Researcher: A tryptophan, the largest of the amino acids, sits in a loop of our target, the peptidase C24 domain of the feline calicivirus genome polyprotein. The binder is a nanobody.

The target sequence: GPGTKFHKNAIGSVTDVCGEHKGYCVHMGHGVYATVAHVAKGDSFFLGERIFDLKTNGEFCCFRSTKILPSAAPFFPGKPTRDPWGSPVATEWKPKPYTTTSGKIVGCFATTSTETHPGDCGLPYIDDNGRVTGLHTGSGGPKTPSAKLVVPYVHID

The starting nanobody: QLQLVESGGGLVQAGGSMRLSCAASRNVDDYEMGWHRQAPGKQRELVAKILLRRIKYADSVKGRFTISRDNTKNTVYLQMNSLKVEDTAVYYCAADEYVGDFGYWGQGTQVTVSS

Predicted structure:
Amino acid sequence: GPGTKFHKNAIGSVTDVCGEHKGYCVHMGHGVYATVAHVAKGDSFFLGERIFDLKTNGEFCCFRSTKILPSAAPFFPGKPTRDPWGSPVATEWKPKPYTTTSGKIVGCFATTSTETHPGDCGLPYIDDNGRVTGLHTGSGGPKTPSAKLVVPYVHID
Amino acid sequence: QLQLVESGGGLVQAGGSMRLSCAASRNVDDYEMGWHRQAPGKQRELVAKILLRRIKYADSVKGRFTISRDNTKNTVYLQMNSLKVEDTAVYYCAADEYVGDFGYWGQGTQVTVSS
């Protein structure tokens, strides 16, 4: 659509040691990938390469890889306007505590008509300029139109 | 350029099964892949699409049609079971690099379901 230039081949699969899909990551450029912490937890792999040295802020995390996807997407803190499948979303910016296996985070919710499933975590929500504004971290259930998002931010002390 | 070639269409009795294939000139994992159909006098409609691990079907085909892909053959399939006369149409393979409308289309293959 107009003004949206998000390339689907910026999205990769994060797997366990057996190659089974755990969730997704998004190429930020130059071999840096964003994902969510509960996806990357433990022995996790991207294109057969073990994931090390996670940089995390709550559930948002980044890793480097020698494997380079064909496209990358810019990340920008802001409200999403589209879900990972291009459907419009509505977002109230309401910080809410959300506890994951990696700790507490503050996030926002987006409303989408698209059904979500386990294994969708790490998929990007985007704005009208194709920038990733959040990653999928959970939902209210298979038919619930809302999703919890993490803000794409990594703080390094 | 991505090139798409459909095959597998033909004549089938209602209740029967048929499998369509779409051979692609590039790796199908890099695209959102889909099947659309157009019956005479009607607008083209989405039948099924696949992106990464997510599959979506039109309500009219859920439970009867299955989309799949084989990355080693750069091929996307549409398995059509329990076919109805209403499924009669030209079926098109489609692909898209971007979020939005499909930008690459095959030539189409005719499926005719007789009663």

Modeller: Every structure and effect here comes from computational prediction, with nothing measured. Numbering runs sequentially along each chain and follows no antibody scheme. Each step mutates the template, meaning the best nanobody so far, and is judged against it. The starting design has no reliable placement on the target.

Researcher: Following leucine 51 to tryptophan and arginine 53 to lysine, both in the CDR2 loop, how does binding compare with the template's?

Modeller: It is predicted to be comparable, so neither mutation is kept. One adds a large aromatic side chain and the other preserves a positive charge. Neither version docks convincingly, leaving no contacts to compare.

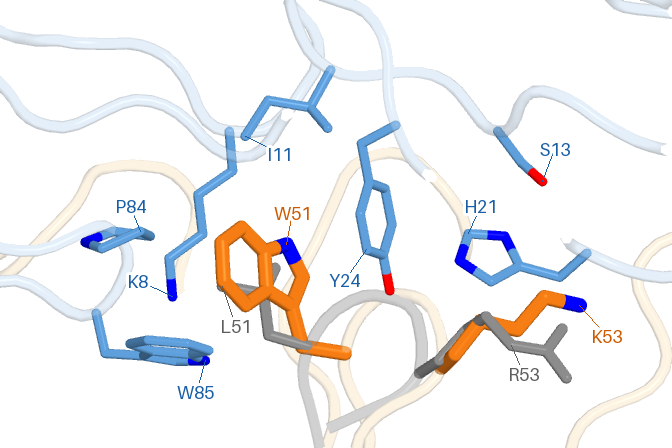
Leucine 51 to tryptophan and arginine 53 to lysine, with old side chains gray, new ones orange and target residues, including Lys8, Tyr24 and Trp85, blue. Dashes in these pictures mark polar contacts in a single prediction; the text counts only contacts that most of the models share.

Researcher: Is aspartate 30 to glycine in CDR1, with valine 99 to aspartate in CDR3, predicted to strengthen or weaken binding?

Modeller: Probably to weaken it, and the template stays. CDR1 loses a charge and gains flexibility, while CDR3 trades a hydrophobic side chain for an acid. With placement uncertain, I cannot blame either.

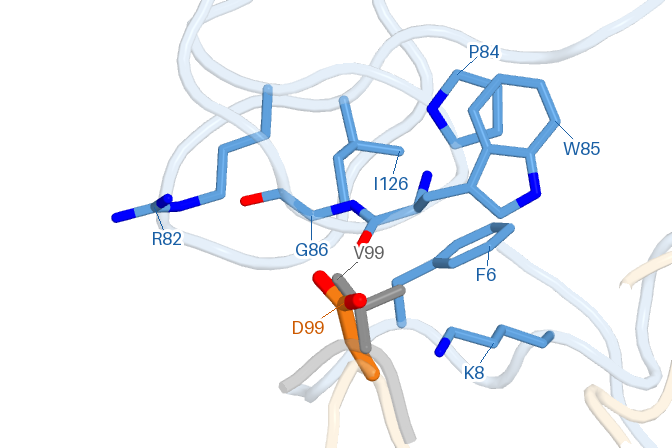
Valine 99 to aspartate, with target residues including Phe6, Lys8 and Trp85.

Researcher: Tyrosine 98 to aspartate in CDR3: good idea or bad idea for binding?

Modeller: Neither, really. Predicted binding holds steady, and Tyr98 stays. Swapping the ring for a short acid leaves the nanobody's position unresolved.

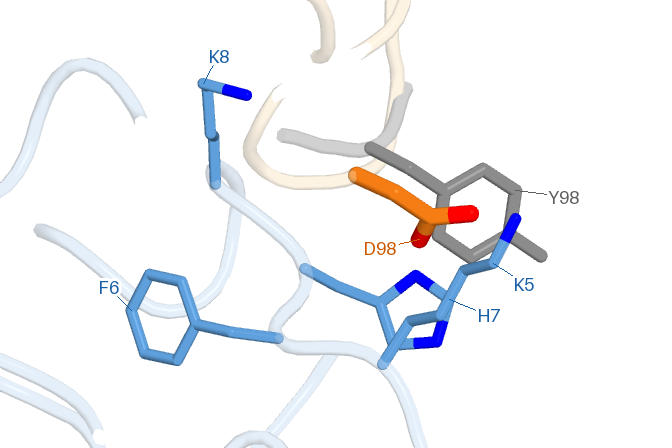
Tyrosine 98 to aspartate, with target Lys5, Phe6, His7 and Lys8.

Researcher: How does tyrosine 98 to leucine compare with the template?

Modeller: It binds comparably in the prediction and is set aside. A hydrophobic replacement does no more to establish a binding mode than the charged one.

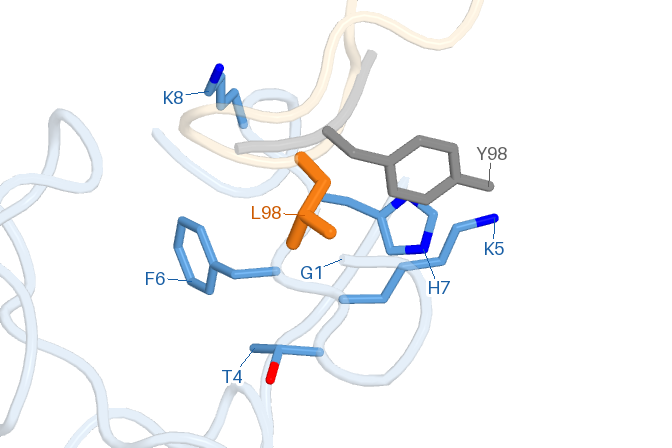
Tyrosine 98 to leucine, with target residues including Lys5, Phe6 and His7.

Researcher: Should leucine 52 to tyrosine, in CDR2, strengthen or weaken binding?

Modeller: It is predicted to weaken it, so Leu52 remains. Tyrosine is longer and carries a polar hydroxyl, but there are no trustworthy contacts to show whether either matters.

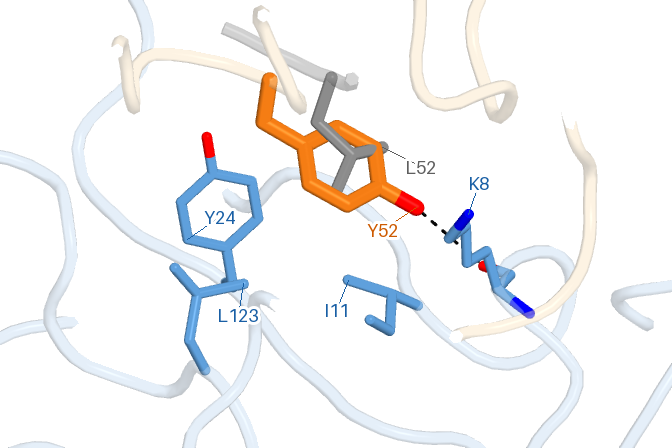
Leucine 52 to tyrosine, with target Lys8, Ile11, Tyr24 and Leu123.

Researcher: Aspartate 96 to tryptophan plus glycine 100 to glutamine: good idea or bad?

Modeller: Bad idea; modelled binding drops, and both are discarded. They add bulk to CDR3 while removing a charge and a flexible glycine. That might disturb the loop, though no dependable complex supports the guess.

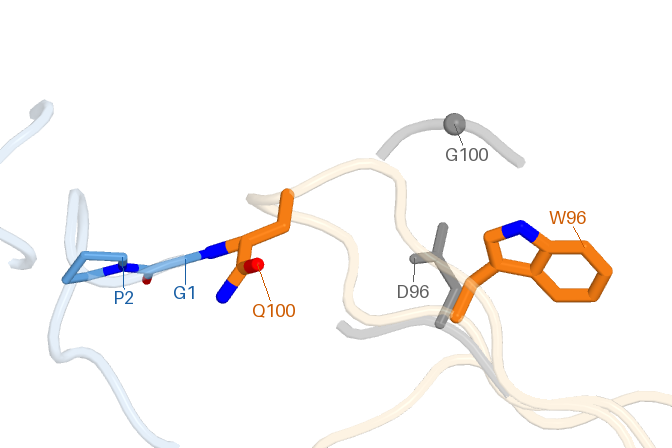
Aspartate 96 to tryptophan and glycine 100 to glutamine, with the old binder laid onto the new pose and target Gly1 and Pro2 drawn.

Researcher: After leucine 51 to isoleucine and arginine 53 to threonine, how does the binder compare?

Modeller: Computed binding is about the same, and the template stands. CDR2 loses a positive charge and gains side chains that branch near the backbone, still without settling on the target.

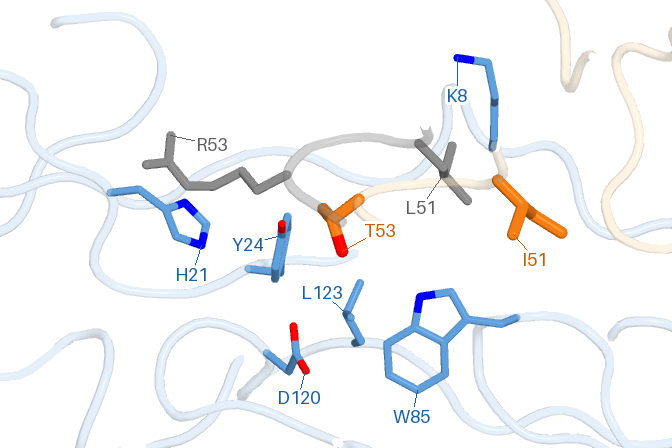
Leucine 51 to isoleucine and arginine 53 to threonine, with target residues including His21, Tyr24 and Trp85.

Researcher: Does leucine 52 to phenylalanine, with tyrosine 98 to glutamate, strengthen or weaken binding?

Modeller: Neither; predicted binding stays about level, and the pair is dropped. CDR2 gains a ring while CDR3 exchanges one for an acid. The docking remains doubtful, and their effects cannot be separated.

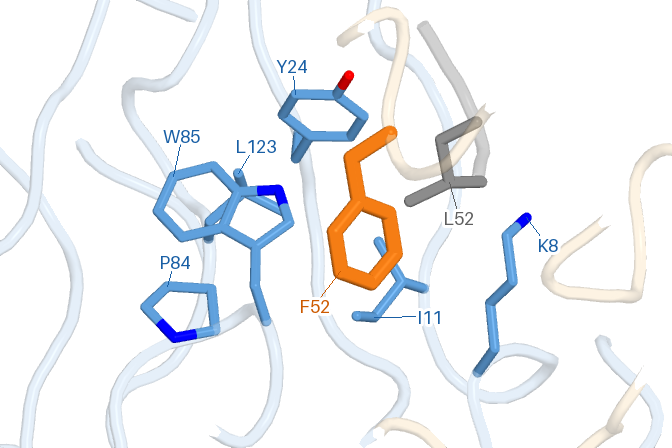
Leucine 52 to phenylalanine, with target residues including Lys8, Ile11 and Tyr24.

Researcher: Glutamate 97 to tyrosine in CDR3: good move or bad?

Modeller: Neither. Expected binding hardly changes, so Glu97 stays. Replacing this acid with an aromatic ring produces no well-defined interface.

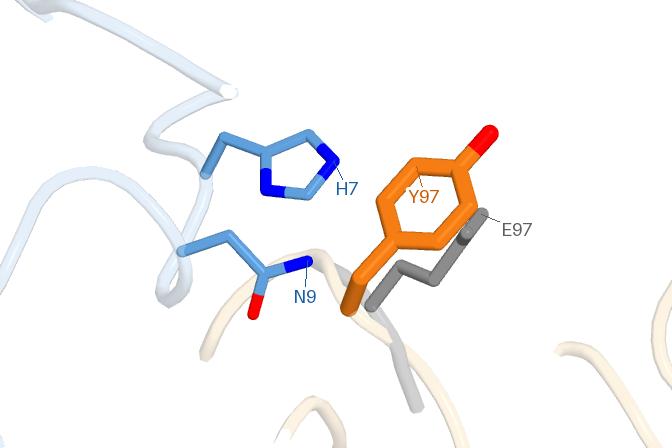
Glutamate 97 to tyrosine, with target His7 and Asn9.

Researcher: Following arginine 54 to tyrosine in CDR2, how does the binder fare against the template?

Modeller: It is predicted to bind worse and is not kept. A flexible, charged chain becomes a rigid ring, but neither complex is certain enough to explain the loss.

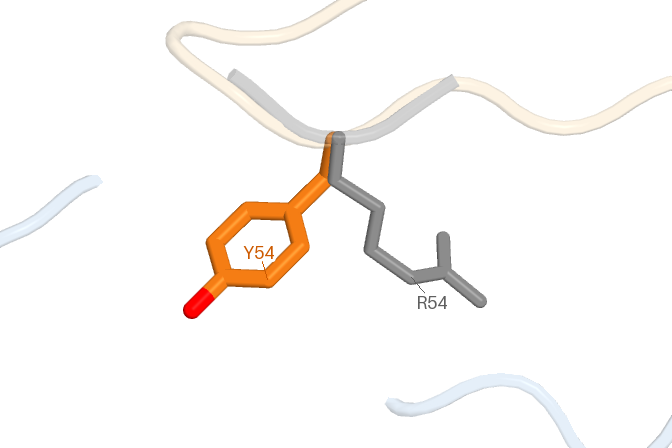
Arginine 54 to tyrosine, with the old binder laid onto the new pose and no target residue near enough to draw.

Researcher: Is arginine 53 to glutamate, with valine 99 to tyrosine, expected to strengthen or weaken binding?

Modeller: Neither; predicted binding is similar, and the template is unchanged. Reversing a CDR2 charge while enlarging a CDR3 side chain leaves the placement ambiguous.

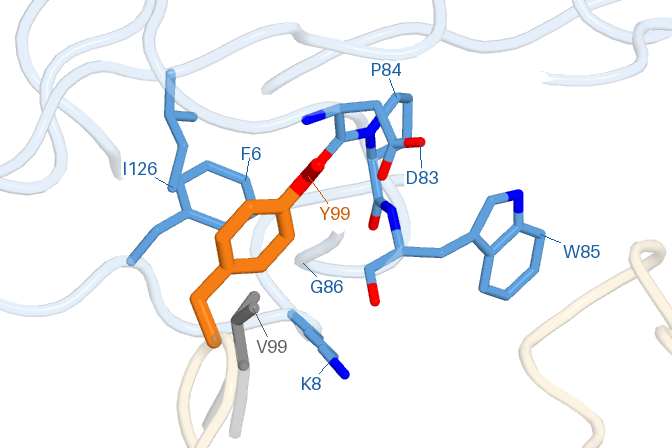
Valine 99 to tyrosine, with target residues including Phe6, Lys8 and Trp85.

Researcher: Arginine 53 to tryptophan with aspartate 96 to glutamate: good idea or bad?

Modeller: Bad idea; computed binding falls, and neither goes forward. The bulky ring in CDR2 or the longer acid in CDR3 could be responsible, with no reliable contacts to decide.

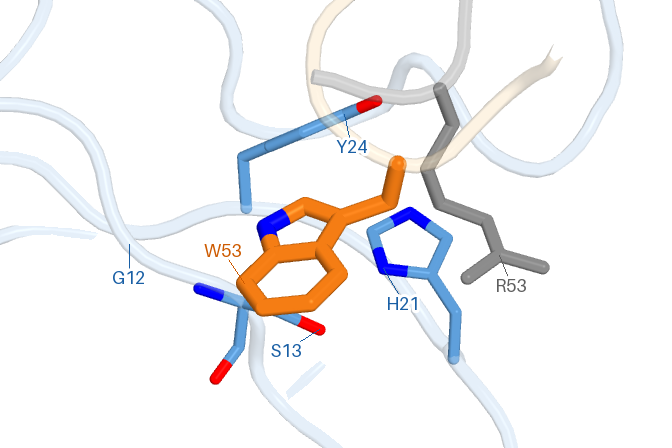
Arginine 53 to tryptophan, with target Gly12, Ser13, His21 and Tyr24.

Researcher: Following arginine 54 to methionine and valine 99 to isoleucine, how does binding compare?

Modeller: It is predicted to be far better, and this becomes the template. The previously unplaced nanobody now docks confidently. In CDR2, Met54 lies against target Trp85 and Leu123, hydrophobic partners that plausibly suit a flexible, uncharged chain better than charged arginine or rigid tyrosine.

In CDR3, Ile99 nestles against target Phe6, Lys8 and Trp85, and its backbone hydrogen bonds to the backbones of target Thr4 and Phe6. Isoleucine's extra carbon may fill that space better than valine. Both loops thus meet the same tryptophan, but the mutations arrive together, so neither earns the credit alone.

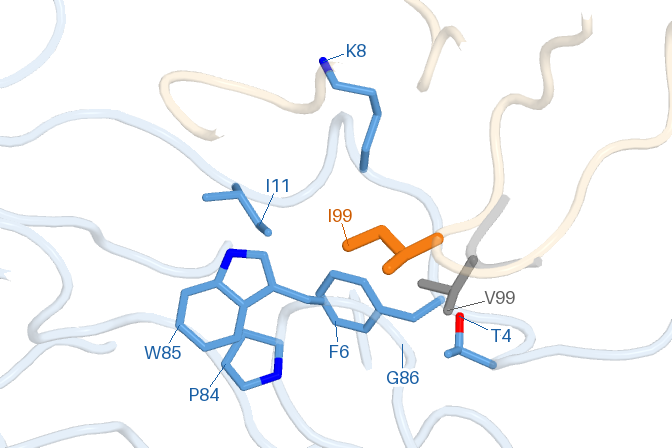
Valine 99 to isoleucine, with target residues including Thr4, Phe6, Lys8 and Trp85.

Researcher: On this template, does leucine 52 to tyrosine strengthen or weaken binding?

Modeller: It is predicted to weaken it greatly, so Leu52 is retained. The leucine rests against target Lys8 and Ile11, and with tyrosine the docking becomes unreliable again. Tyrosine loses on both templates, whereas phenylalanine is roughly neutral in its earlier pairing. I infer that the hydroxyl or the added length fits poorly here, though the phenylalanine evidence comes from an unplaced double mutant.

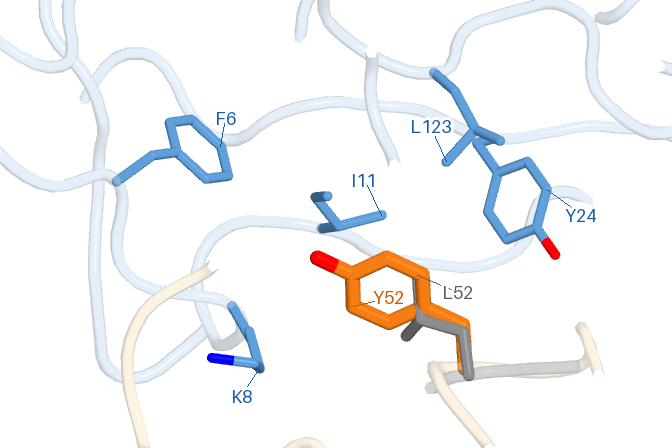
Leucine 52 to tyrosine, with target Phe6, Lys8, Ile11, Tyr24 and Leu123.

Researcher: Arginine 53 to tyrosine: good idea or bad?

Modeller: Good idea; predicted affinity rises, and Tyr53 joins the template. Arginine leans on target His21. Tyrosine keeps that contact and adds both packing and a backbone hydrogen bond with target Tyr24. Nearby, the binder's Lys49, Leu51 and Lys56 now press against target Trp85, while Lys49 loses a hydrogen bond to that residue's backbone and Lys56 loses one to target Ser87.

A ring may suit the histidine and tyrosine, and the wider repacking may help too. I would not extend that to every aromatic, since tryptophan here belongs to a losing pair on the starting template.

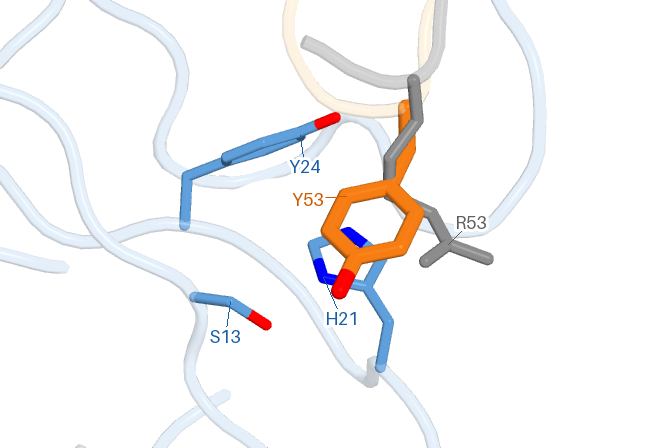
Arginine 53 to tyrosine, with target Ser13, His21 and Tyr24.

Researcher: After glutamate 32 to valine in CDR1, how does the binder compare with the template?

Modeller: It binds better in the prediction, and Val32 is carried forward. Glutamate only grazes target Lys8 and Trp85, whereas valine sits against Lys8. Elsewhere, the binder's Asp30 gains a hydrogen bond to target Asn9, and its Met54 reaches target Pro84.

An acid might seem the natural partner for lysine, but this glutamate makes no modelled salt bridge. Lysine also has a long hydrocarbon stem, which may explain why a compact hydrophobic neighbour does better.

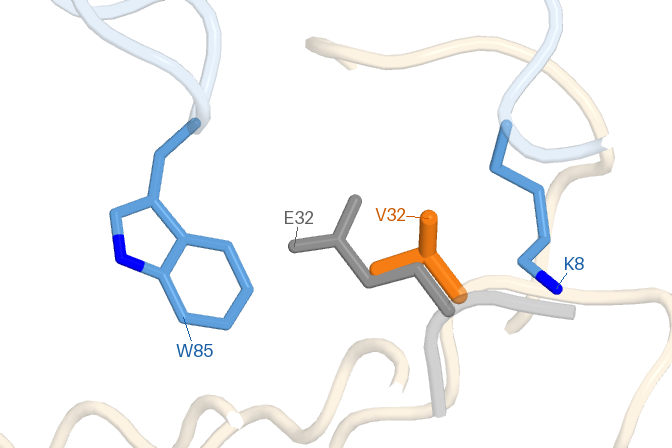
Glutamate 32 to valine, with target Lys8 and Trp85.

Researcher: Which design is best overall?

Modeller: The one carrying Val32, Tyr53, Met54 and Ile99. It is predicted to bind far better than the start, with a confidently modelled interface.

Its sequence: QLQLVESGGGLVQAGGSMRLSCAASRNVDDYVMGWHRQAPGKQRELVAKILLYMIKYADSVKGRFTISRDNTKNTVYLQMNSLKVEDTAVYYCAADEYIGDFGYWGQGTQVTVSS

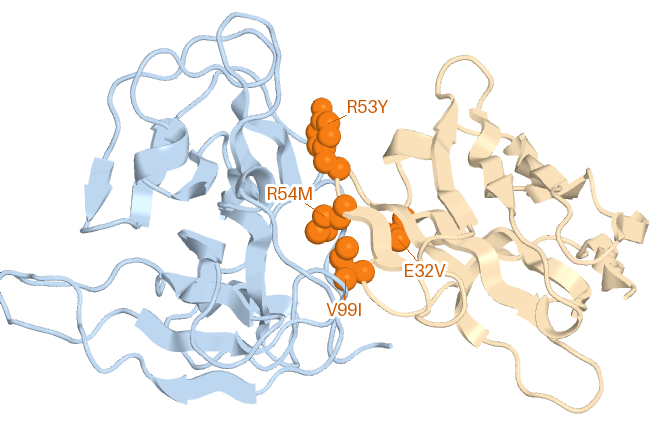
The whole final complex, with the target pale blue, the binder pale orange and side chains that differ from the start as orange spheres.

Researcher: What does this target want from a binder?

Modeller: The predictions favor largely hydrophobic packing around its Trp85 and Lys8. The binder's Lys49, Leu51, Met54, Lys56 and Ile99 surround the tryptophan, while its Val32, Leu51, Leu52 and Ile99 lie against the lysine. CDR3 follows the target's Lys5 to Lys8 stretch, with Tyr98 packing alongside and Glu97 and Ile99 pairing backbone to backbone with target Lys8 and Phe6. The binder's Asp29, Asp30 and Lys56 add hydrogen bonds to target Lys8, Asn9 and Ser113, respectively.

For binder side chains, the predictions favor a compact hydrophobic residue at 32, leucine at 52, tyrosine at 53, and flexible methionine at 54 together with branched isoleucine at 99. They argue against tyrosine at 52 above all, and against tyrosine at 54 or combined bulk at 96 and 100, at least on the starting design. They also caution against keeping an acid at 32 merely because a target lysine is near.